# Sequence variation at the interface between an antibody Fv and ribosomal protein uL29

The target was the large ribosomal subunit protein uL29 from Planctomycetia: MKAAELREMSDEQLGLTLEDTCKILFRMRIQAQSEPSNAAAEMKRQRRLIARIKSVRREREIAAKAAAAS

The starting binder was an antibody Fv: VH: QVQLQQSGPRLVRPSQTLSLTCAISGDSISKEFIFWSWIRQSPSRGLEWLGRTIYHQRVVTDYAVSVKSRITVNPDTSRNQFTLQLNSVTPEDTALYYCARDLMKLETFSFIFDYWGQGTLVTVSS VL: QSALTQPASVSGSPGQSITISCTGTSSVNLGDVDVSWYQQHPDKAPKVLLYENSKRASGVSSRFSGSKSGNTASLTISGLQAEDQADYHCSSELNISTQVFGGGTKLTVL

Computed backbone of the complex, before any changes:
């Protein structure tokens, strides 16, 4: 999922997507311990998605803080 | 209130196994999104994360590369505790050993060591 | 060798503000991960101060603040007090499975 798609989401949708992605990554990690596979690449993709969501949320936090100060 | 109580020998001879136990009260070792870590501290290397375990459906462990060949961390759900075993110790393993709760923040996939044991100074010498 | 670089020591006078840095090395890009900060007084276990780069743990004074820009995280202590004299450690995820600490910073208050 790309940054442009994330920027179209509401704050609520971003929060839910972040929590779901974190749960997915945790469960992949638990499963990967018992089943060696190419899960490392997929876990890396999930980690990158988490980082992108956090970046979009930080951008919105900064914008909201700047608006409240003015 | 979560408390972590450490126990184990404080003097270990070279080539032997260092063994420590961390007993948990006020929480359960078997929770989703909560890991249990061992961390050591020495003047030359500062804080050094060694490894962690979680028991959720199955036992999962993660170990630092520097000790991966010698370390075992085991949960004990019946006693609500977890153990550290470090094999083939040398004087370089002399350190203050801590156990800690390693909380995964679900909303951000971030890890926090929010509760620590009291520390156990282990000396490795002949 | 620590995966995260901190200055070995910093000092300040009561009432001043000081900043402690934590910089990723070749094995850790702090832009990709969150940073936590721990305070450790002599003969005591570390105590969490900040997590997720800037969030204060319960009971931590607002004099402690944090930020992250690029590959560098910062802990700032404003209105420095004698009891702030301690060691300060940053930590982050090294990869999906492992954690790392910085080398630690000793703060001396005159």
């Amino acid at each position: 999922m790309k940054a442009a798609e994330l920027r179209e989401m509401s704050d609520e949708q971003l929060g839910l997507t972040l929590e779901d992605t974190c749960k997915i990554l945790f469960r992949m990690r638990i499963q990967a311990q018992s089943e060696p596979s190419n899960a490392a690449a997929e876990m890396k993709r999930q980690r990158r998605l988490i980082a992108r969501i956090k970046s979009v949320r930080r951008e919105r936090e900064i914008a909201a803080k700047a608006a409240a100060a003015s | 209130q979560v408390q972590l109580q450490q126990s184990g020998p404080r003097l270990v001879r070279p080539s032997q196994t260092l063994s420590l136990t961390c007993a948990i009260s006020g929480d359960s070792i078997s929770k989703e999104f909560i890991f249990w870590s061992w961390i050591r501290q020495s003047p030359s290397r500062g804080l050094e994360w060694l490894g962690r375990t979680i028991y959720h459906q199955r036992v999962v462990t993660d170990y630092a590369v520097s000790v991966k060949s010698r370390i075992t961390v085991n949960p004990d759900t019946s006693r609500n505790q977890f153990t550290l075993q470090l094999n083939s110790v040398t004087p370089e393993d002399t350190a203050l050993y801590y156990c800690a709760r390693d909380l995964m923040k679900l909303e951000t996939f971030s890890f926090i060591f929010d509760y620590w044991g009291q520390g156990t100074l282990v000396t490795v010498s002949s | 060798q620590s995966a995260l670089t901190q200055p070995a020591s910093v000092s300040g006078s009561p009432g001043q503000s000081i900043t402690i840095s934590c910089t990723g090395t070749s094995s850790v890009n702090l832009g990709d991960v969150d940073v936590s900060w721990y305070q450790q007084h002599p003969d005591k276990a570390p105590k969490v101060l900040l997590y997720e780069n800037s969030k204060r743990a319960s009971g931590v004074s607002s004099r402690f603040s944090g930020s992250k820009s690029g590959n560098t995280a910062s802990l700032t202590i404003s209105g420095l007090q004698a009891e702030d004299q301690a060691d300060y450690h940053c930590s982050s995820e090294l990869n999906i499975s492992t954690q790392v600490f910085g080398g630690g910073t000793k703060l001396t208050v005159l």

The site was mostly helical. One stretch presented C22, L25, F26 and I30 among the charged residues E19, K23 and R29, and led on to Q33 and S34. Another presented M43 and I50 alongside the basic residues R47, R48 and K54. Target residues are written without a prefix, while H: and L: mark the binder's heavy and light chains, each numbered sequentially rather than by an antibody scheme.

Each round was compared with the parent sequence, the best design up to that point. All structures and changes in binding were computational predictions, and none was checked by experiment.

## The edges of the site and the surface around F26

In round 1, H:E107S in CDR-H3 and L:I96D in CDR-L3 left predicted affinity about the same. H:E107 had only grazed the target, as did the serine. L:I96 had rested against L25 and M43, whereas the aspartate found no stable partner. Nearby, H:F109 gained contact with R29, and L:E93 moved its salt bridge from R47 to R29, which may have offset the lost packing. Neither mutation was kept.

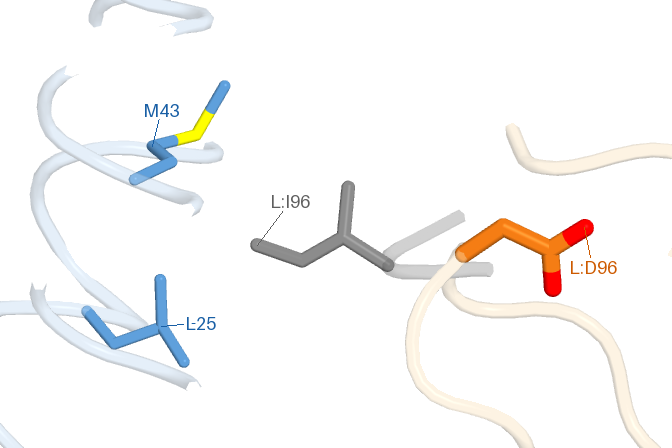
L:I96D beside target L25 and M43, with the old side chain in gray, the new one in orange and target residues in blue. These views use one predicted model apiece and draw its polar contacts as dashes; the text goes by what most predictions agree on, which may be fewer bonds.

Round 2 paired H:E32V in CDR-H1 with H:R58N in CDR-H2 and was predicted to be harmless. The valine gave up the glutamate's contact with F26. The asparagine preserved the arginine's hydrogen bond to S34 but not its packing against I30 and S34. These contacts therefore appeared dispensable, and the parent sequence stayed as it was.

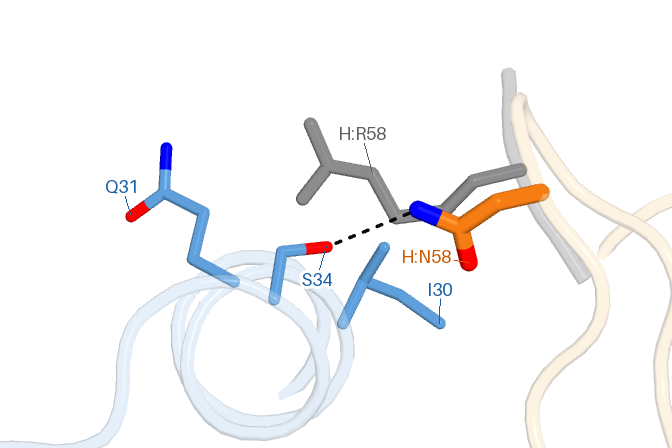
H:R58N with target I30, Q31 and S34.

Round 3 introduced H:F33Y in CDR-H1 and H:M104L in CDR-H3, which together were predicted to strengthen binding. Both positions lay against F26 before and after, while H:L106 lost contact with E19. Tyrosine adds a hydroxyl to the ring, and leucine is less flexible than methionine, so the pair may have fitted F26 better, although the contacts did not show how. Both mutations entered the parent sequence.

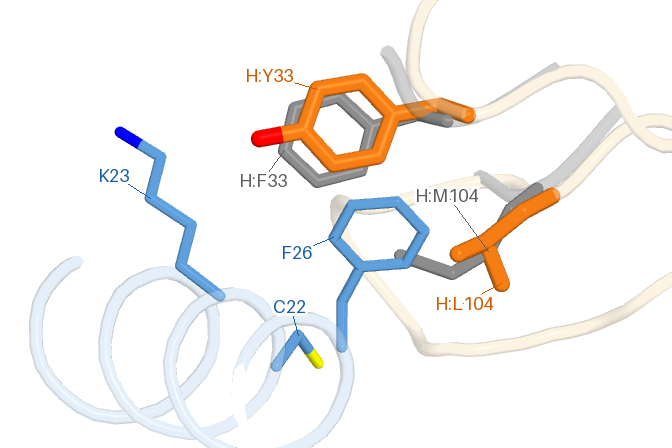
H:F33Y and H:M104L with target C22, K23 and F26.

## CDR-H3 and the surrounding loops

With H:F35V in CDR-H1 and H:F109V in CDR-H3, predicted affinity in round 4 was far lower. H:F35 had contacted F26, and H:F109 had spanned C22, L25, F26 and I50. The variant could not be placed reliably on the target, so its contacts were unknown. Valine is hydrophobic but much smaller than phenylalanine and probably left this surface poorly covered. The loss could not be divided between the mutations, and both were discarded.

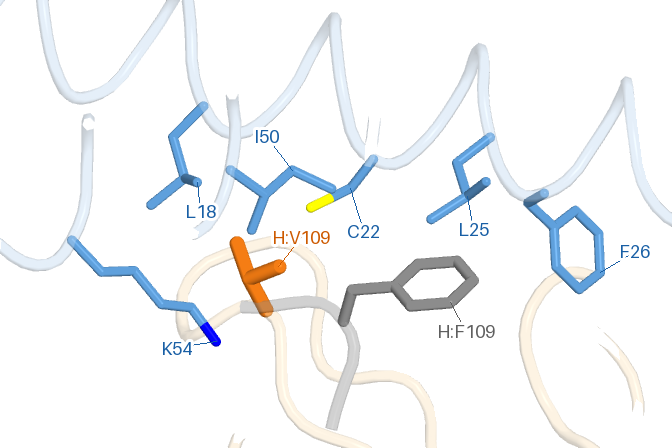
H:F109V with target L18, C22, L25, F26, I50 and K54.

Round 5 combined H:F109L and H:S110E in CDR-H3 and was predicted to weaken binding. Leucine still reached C22 and L25 but no longer F26 or I50. The glutamate made no lasting contact where serine had brushed K54. Neighbouring residues also shifted, as H:E32 and H:I54 left F26 and H:L106 moved from C22 to F26. Losing the broad aromatic ring was a plausible cause, though the added charge could have contributed. The parent sequence was retained.

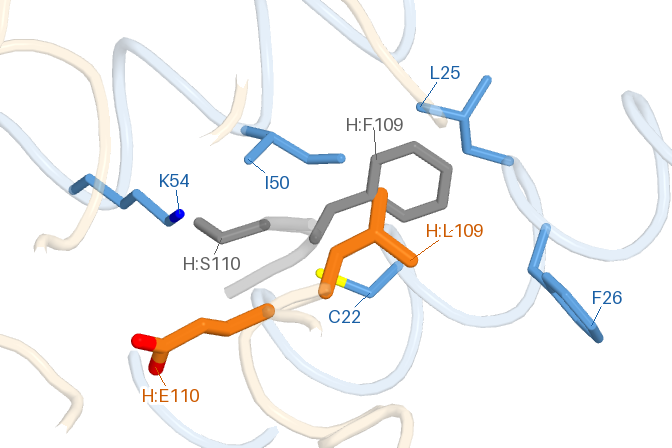
H:F109L and H:S110E with target C22, L25, F26, I50 and K54.

In round 6, H:R58Y in CDR-H2 and L:D34W in CDR-L1 were predicted to be harmful. The arginine had lain against I30 and S34 and hydrogen-bonded to the I30 backbone, while the aspartate had formed a salt bridge with K54. No dependable model of the new complex emerged. Tryptophan cannot replace that charge pairing, but this round did not separate its effect from that of the tyrosine. Both were dropped.

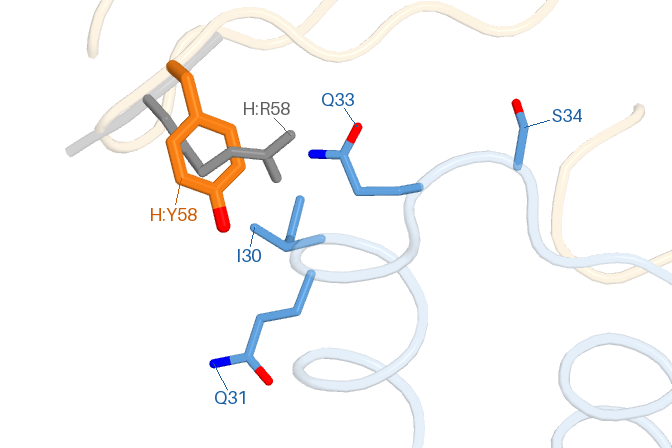
H:R58Y with target I30, Q31, Q33 and S34.

Round 7 made the adjacent CDR-H3 mutations H:T108S and H:F109Y, and predicted affinity was higher. Serine kept the backbone hydrogen bond to K54 while shedding the threonine's packing against that residue. Tyrosine covered C22, L25, F26 and I50, just as phenylalanine had. No new contact accounted for the gain, which might have reflected a subtler adjustment of the loop. The pair was carried forward.

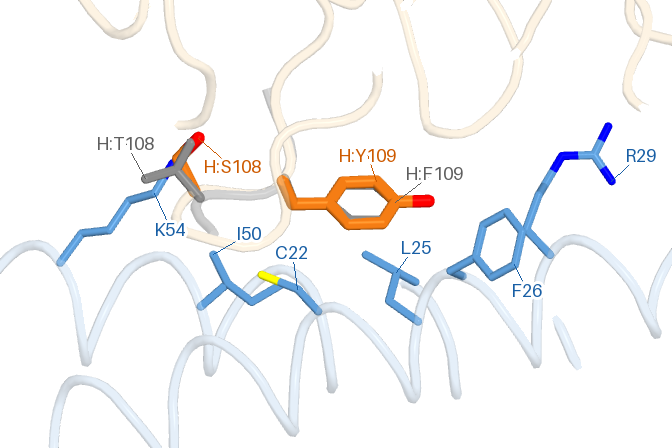
H:F109Y and H:T108S with target C22, L25, F26, R29, I50 and K54.

Round 8 combined the reversion H:Y33F with L:S97Y in CDR-L3 and had no clear effect on predicted binding. Either ring at H:33 packed against F26, and L:Y97 leaned on R29, which the serine had scarcely reached. This suggested that the H:Y33 hydroxyl mattered little, unless the new light-chain contact masked its loss. The parent sequence was unchanged.

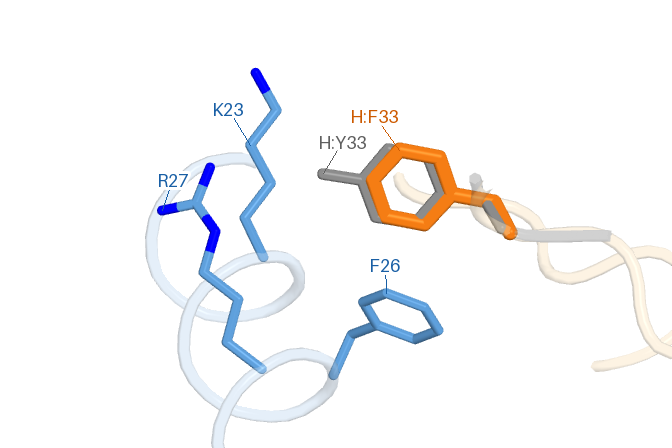
H:Y33F with target K23, F26 and R27.

H:I54F in CDR-H2 and H:Y109I in CDR-H3, tested in round 9, were predicted to weaken binding. Isoleucine at H:109 retained only C22, losing L25, F26 and I50. The larger side chain at H:54 moved from F26 to I30, while H:R58 lost I30 and S34 and H:E32 lost F26. New contacts from H:H56, H:L106 and H:E107 evidently did not compensate, and the variant was set aside. As in rounds 4 and 5, an aliphatic residue at H:109 accompanied a loss, again alongside another mutation.

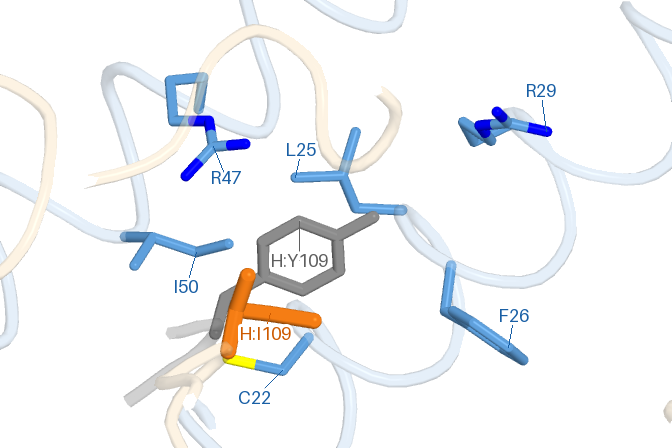
H:Y109I with target C22, L25, F26, R29, R47 and I50.

## The flanks formed by CDR-L3 and CDR-H2

Round 10 tested L:E93D alone, and this CDR-L3 mutation was predicted to be harmless. The shorter acid no longer reached R47, and several CDR-H2 contacts with Q33 and S34 also lapsed. The R47 salt bridge thus seemed to contribute little, as is common for charge pairs that compete with water. The parent sequence kept its glutamate.

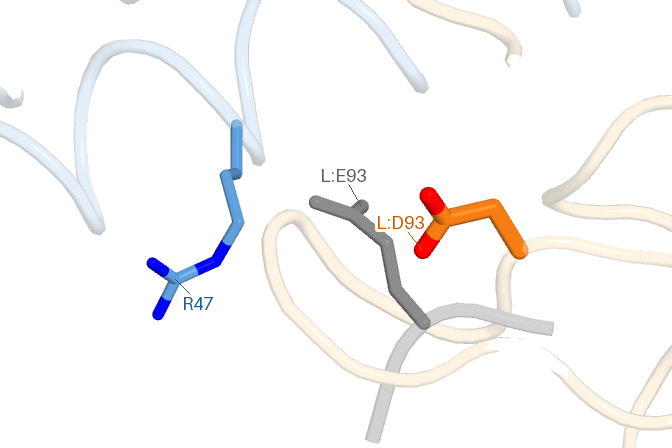
L:E93D with target R47.

Predicted affinity was essentially unchanged by H:E32T and H:R58K in round 11. Threonine only skimmed F26, where glutamate had packed. Lysine stayed on I30 and hydrogen-bonded to its backbone but lost S34, and H:H56 also came to rest on I30. In agreement with round 2, both positions appeared tolerant of smaller side chains. Neither mutation was adopted.

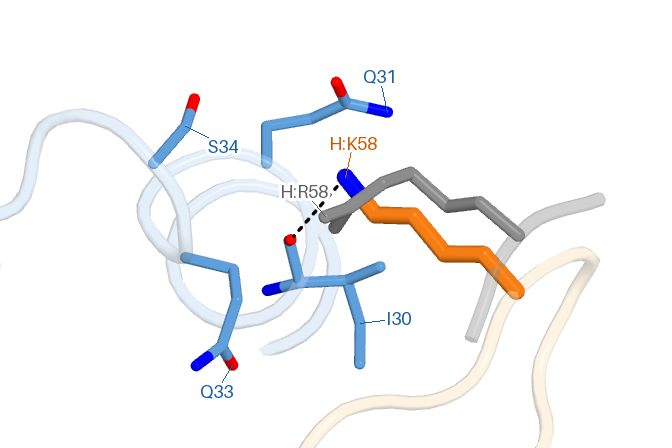
H:R58K with target I30, Q31, Q33 and S34.

In round 12, L:I96Y was predicted to neither strengthen nor weaken binding. Tyrosine maintained the isoleucine's contacts with L25 and R47 and added a backbone hydrogen bond to R29. Meanwhile, H:Y109 lost I50, H:T61 lost its backbone hydrogen bond to Q33, and the salt bridge from L:E93 to R47 disappeared. The larger ring seemed to redistribute contacts without net benefit, and it was not kept.

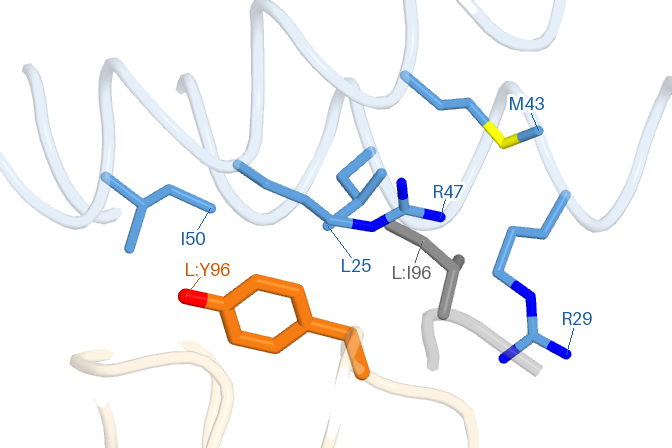
L:I96Y with target L25, R29, M43, R47 and I50.

Round 13 joined H:E107W to L:I96Q and gave lower predicted affinity. Like the glutamate before it, tryptophan made only glancing contact with L18 and R57. Glutamine lost L25 but packed against and hydrogen-bonded to R47, which no longer paired with L:E93. Since round 1 had tolerated a polar residue at L:96 and the loss of charge at H:107, the bulky, largely unpartnered tryptophan was the likelier cause, though this was not isolated. Both mutations were rejected.

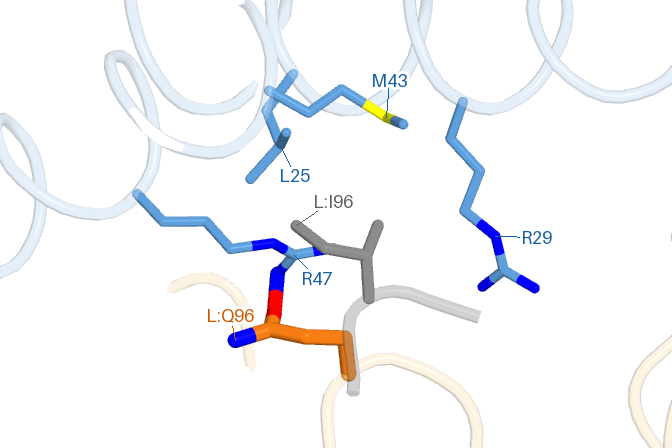
L:I96Q with target L25, R29, M43 and R47.

In round 14, H:I54D together with H:E107W was predicted to be harmful. The aspartate exchanged packing on F26 for a salt bridge with R29, and the tryptophan again found little to touch. H:F35 and H:V60 gained contact with R29, while H:E32 lost F26 and H:R58 lost S34. A charge pair may have been a poor substitute for nonpolar cover of F26, but H:E107W could equally have been responsible. The parent sequence stood.

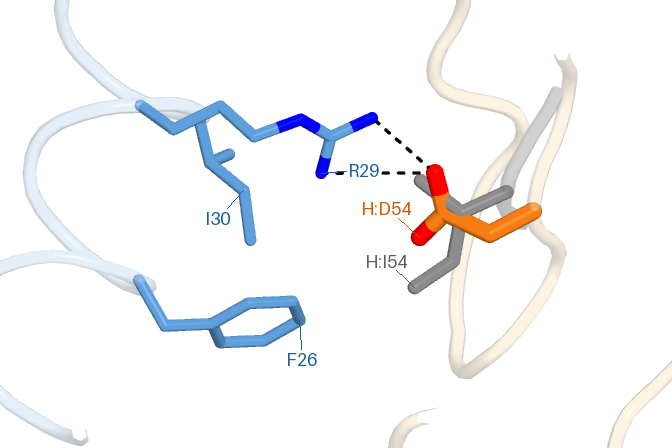
H:I54D with target F26, R29 and I30.

## From CDR-H3 to the basic patch facing the light chain

Round 15 made the single CDR-H3 mutation H:L106I, which was predicted to strengthen binding. Isoleucine kept the leucine's contacts with C22 and K23 and also reached F26, although H:E32 lost F26, H:R58 lost S34 and H:Y109 lost I50. Because the two residues are isomers, the gain pointed to shape: branching nearer the backbone probably suited this face of the helix. H:I106 became part of the parent sequence.

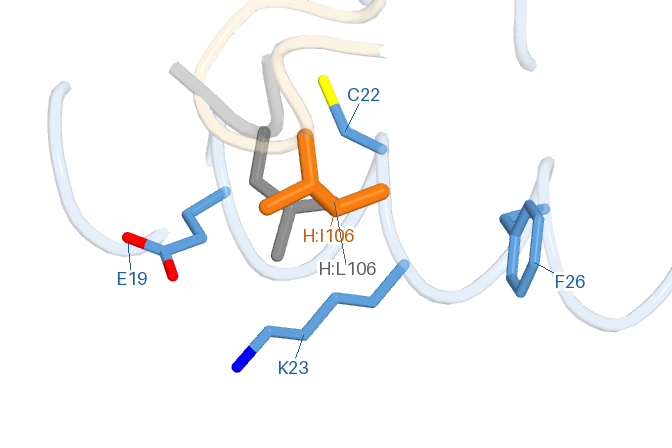
H:L106I with target E19, C22, K23 and F26.

In round 16, L:D34W on its own lowered predicted affinity. Tryptophan lay against K54 in place of the aspartate's salt bridge. H:S108 lost its backbone hydrogen bond to the same lysine and L:I96 lost M43, while H:E107 gained contact with E19. K54 therefore seemed better served by polar partners than by a large ring, which may also have contributed to the result of round 6. The aspartate was retained.

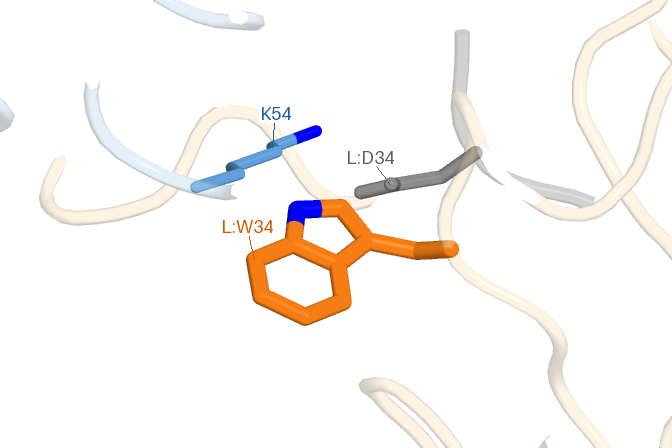
L:D34W with target K54.

Round 17 introduced H:S108D in CDR-H3 and L:V33E in CDR-L1, with little change in predicted binding. The aspartate preserved the backbone hydrogen bond to K54, an interaction that needs no particular side chain. The glutamate formed a salt bridge with K54, where valine had merely brushed R47. Elsewhere, H:E32 regained F26 and L:S97 lost its hydrogen bond to R29. With L:D34 already paired to K54, further negative charge apparently added little, and neither mutation was carried forward.

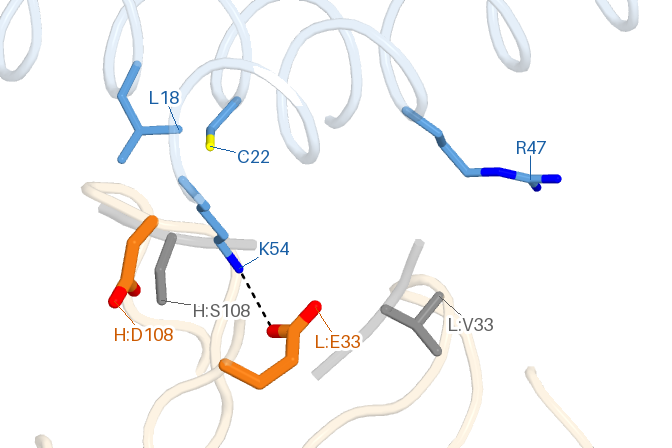
H:S108D and L:V33E with target L18, C22, R47 and K54.

L:D32F in CDR-L1 and L:I96L in CDR-L3 were predicted to be harmless in round 18. Phenylalanine gave up a salt bridge with R48 for faint contact with R47 and A51. Leucine reproduced the isoleucine's packing against L25, M43 and R47, while L:S97 lost its hydrogen bond to R29. The R48 salt bridge thus appeared expendable, and the parent sequence was left unaltered.

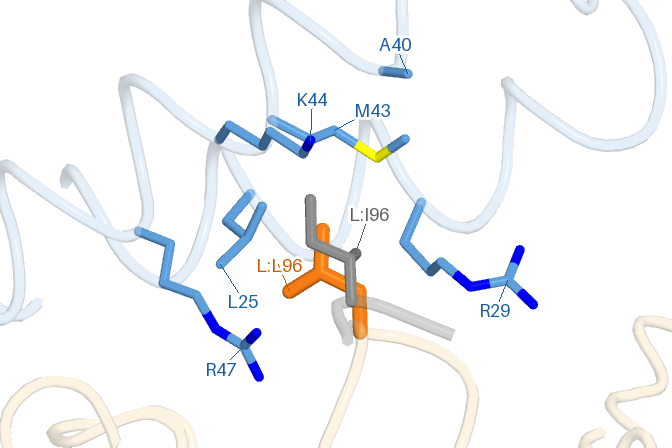
L:I96L with target L25, R29, A40, M43, K44 and R47.

## The interface as a whole

The best design was the one from round 15. It carried H:F33Y, H:M104L, H:L106I, H:T108S and H:F109Y, and its predicted affinity was far higher than that of the starting Fv.

Its sequence was: VH: QVQLQQSGPRLVRPSQTLSLTCAISGDSISKEYIFWSWIRQSPSRGLEWLGRTIYHQRVVTDYAVSVKSRITVNPDTSRNQFTLQLNSVTPEDTALYYCARDLLKIESYSFIFDYWGQGTLVTVSS VL: QSALTQPASVSGSPGQSITISCTGTSSVNLGDVDVSWYQQHPDKAPKVLLYENSKRASGVSSRFSGSKSGNTASLTISGLQAEDQADYHCSSELNISTQVFGGGTKLTVL

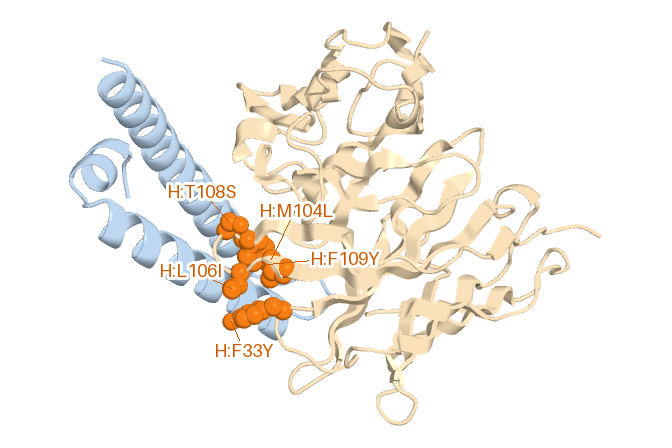
The whole final complex, with the target in pale blue, the binder in pale orange and side chains that differ from the start as orange spheres.

The predictions favored close nonpolar packing around F26 and its neighbours C22 and L25. In the confidently modelled final interface, H:Y33, H:F35, H:I54, H:L104, H:I106 and H:Y109 all converged on F26, and every improvement came from conservative mutations in or beside this cluster. The preferred pattern was aromatic rings at H:33, H:35 and H:109, with branched aliphatic side chains at H:54, H:104 and H:106. Among these, only the preference for isoleucine at H:106 was tested in isolation.

Of the charged residues, K54 appeared to matter most, favoring aspartate at L:34 and a backbone hydrogen bond from H:108. Salt bridges to R47 and R48 could be lost without a clear predicted cost, and H:32, H:58 and L:96 each accepted more than one substitute.

The predictions argued most directly against replacing L:D34 with tryptophan. On the evidence of paired mutations, they also disfavored aliphatic replacements for the rings at H:35 and H:109, an acid or an aromatic ring at H:54, and tryptophan at H:107. Overall, they favored a binder that enclosed F26 with well-fitted hydrophobic side chains and kept an acidic partner beside K54.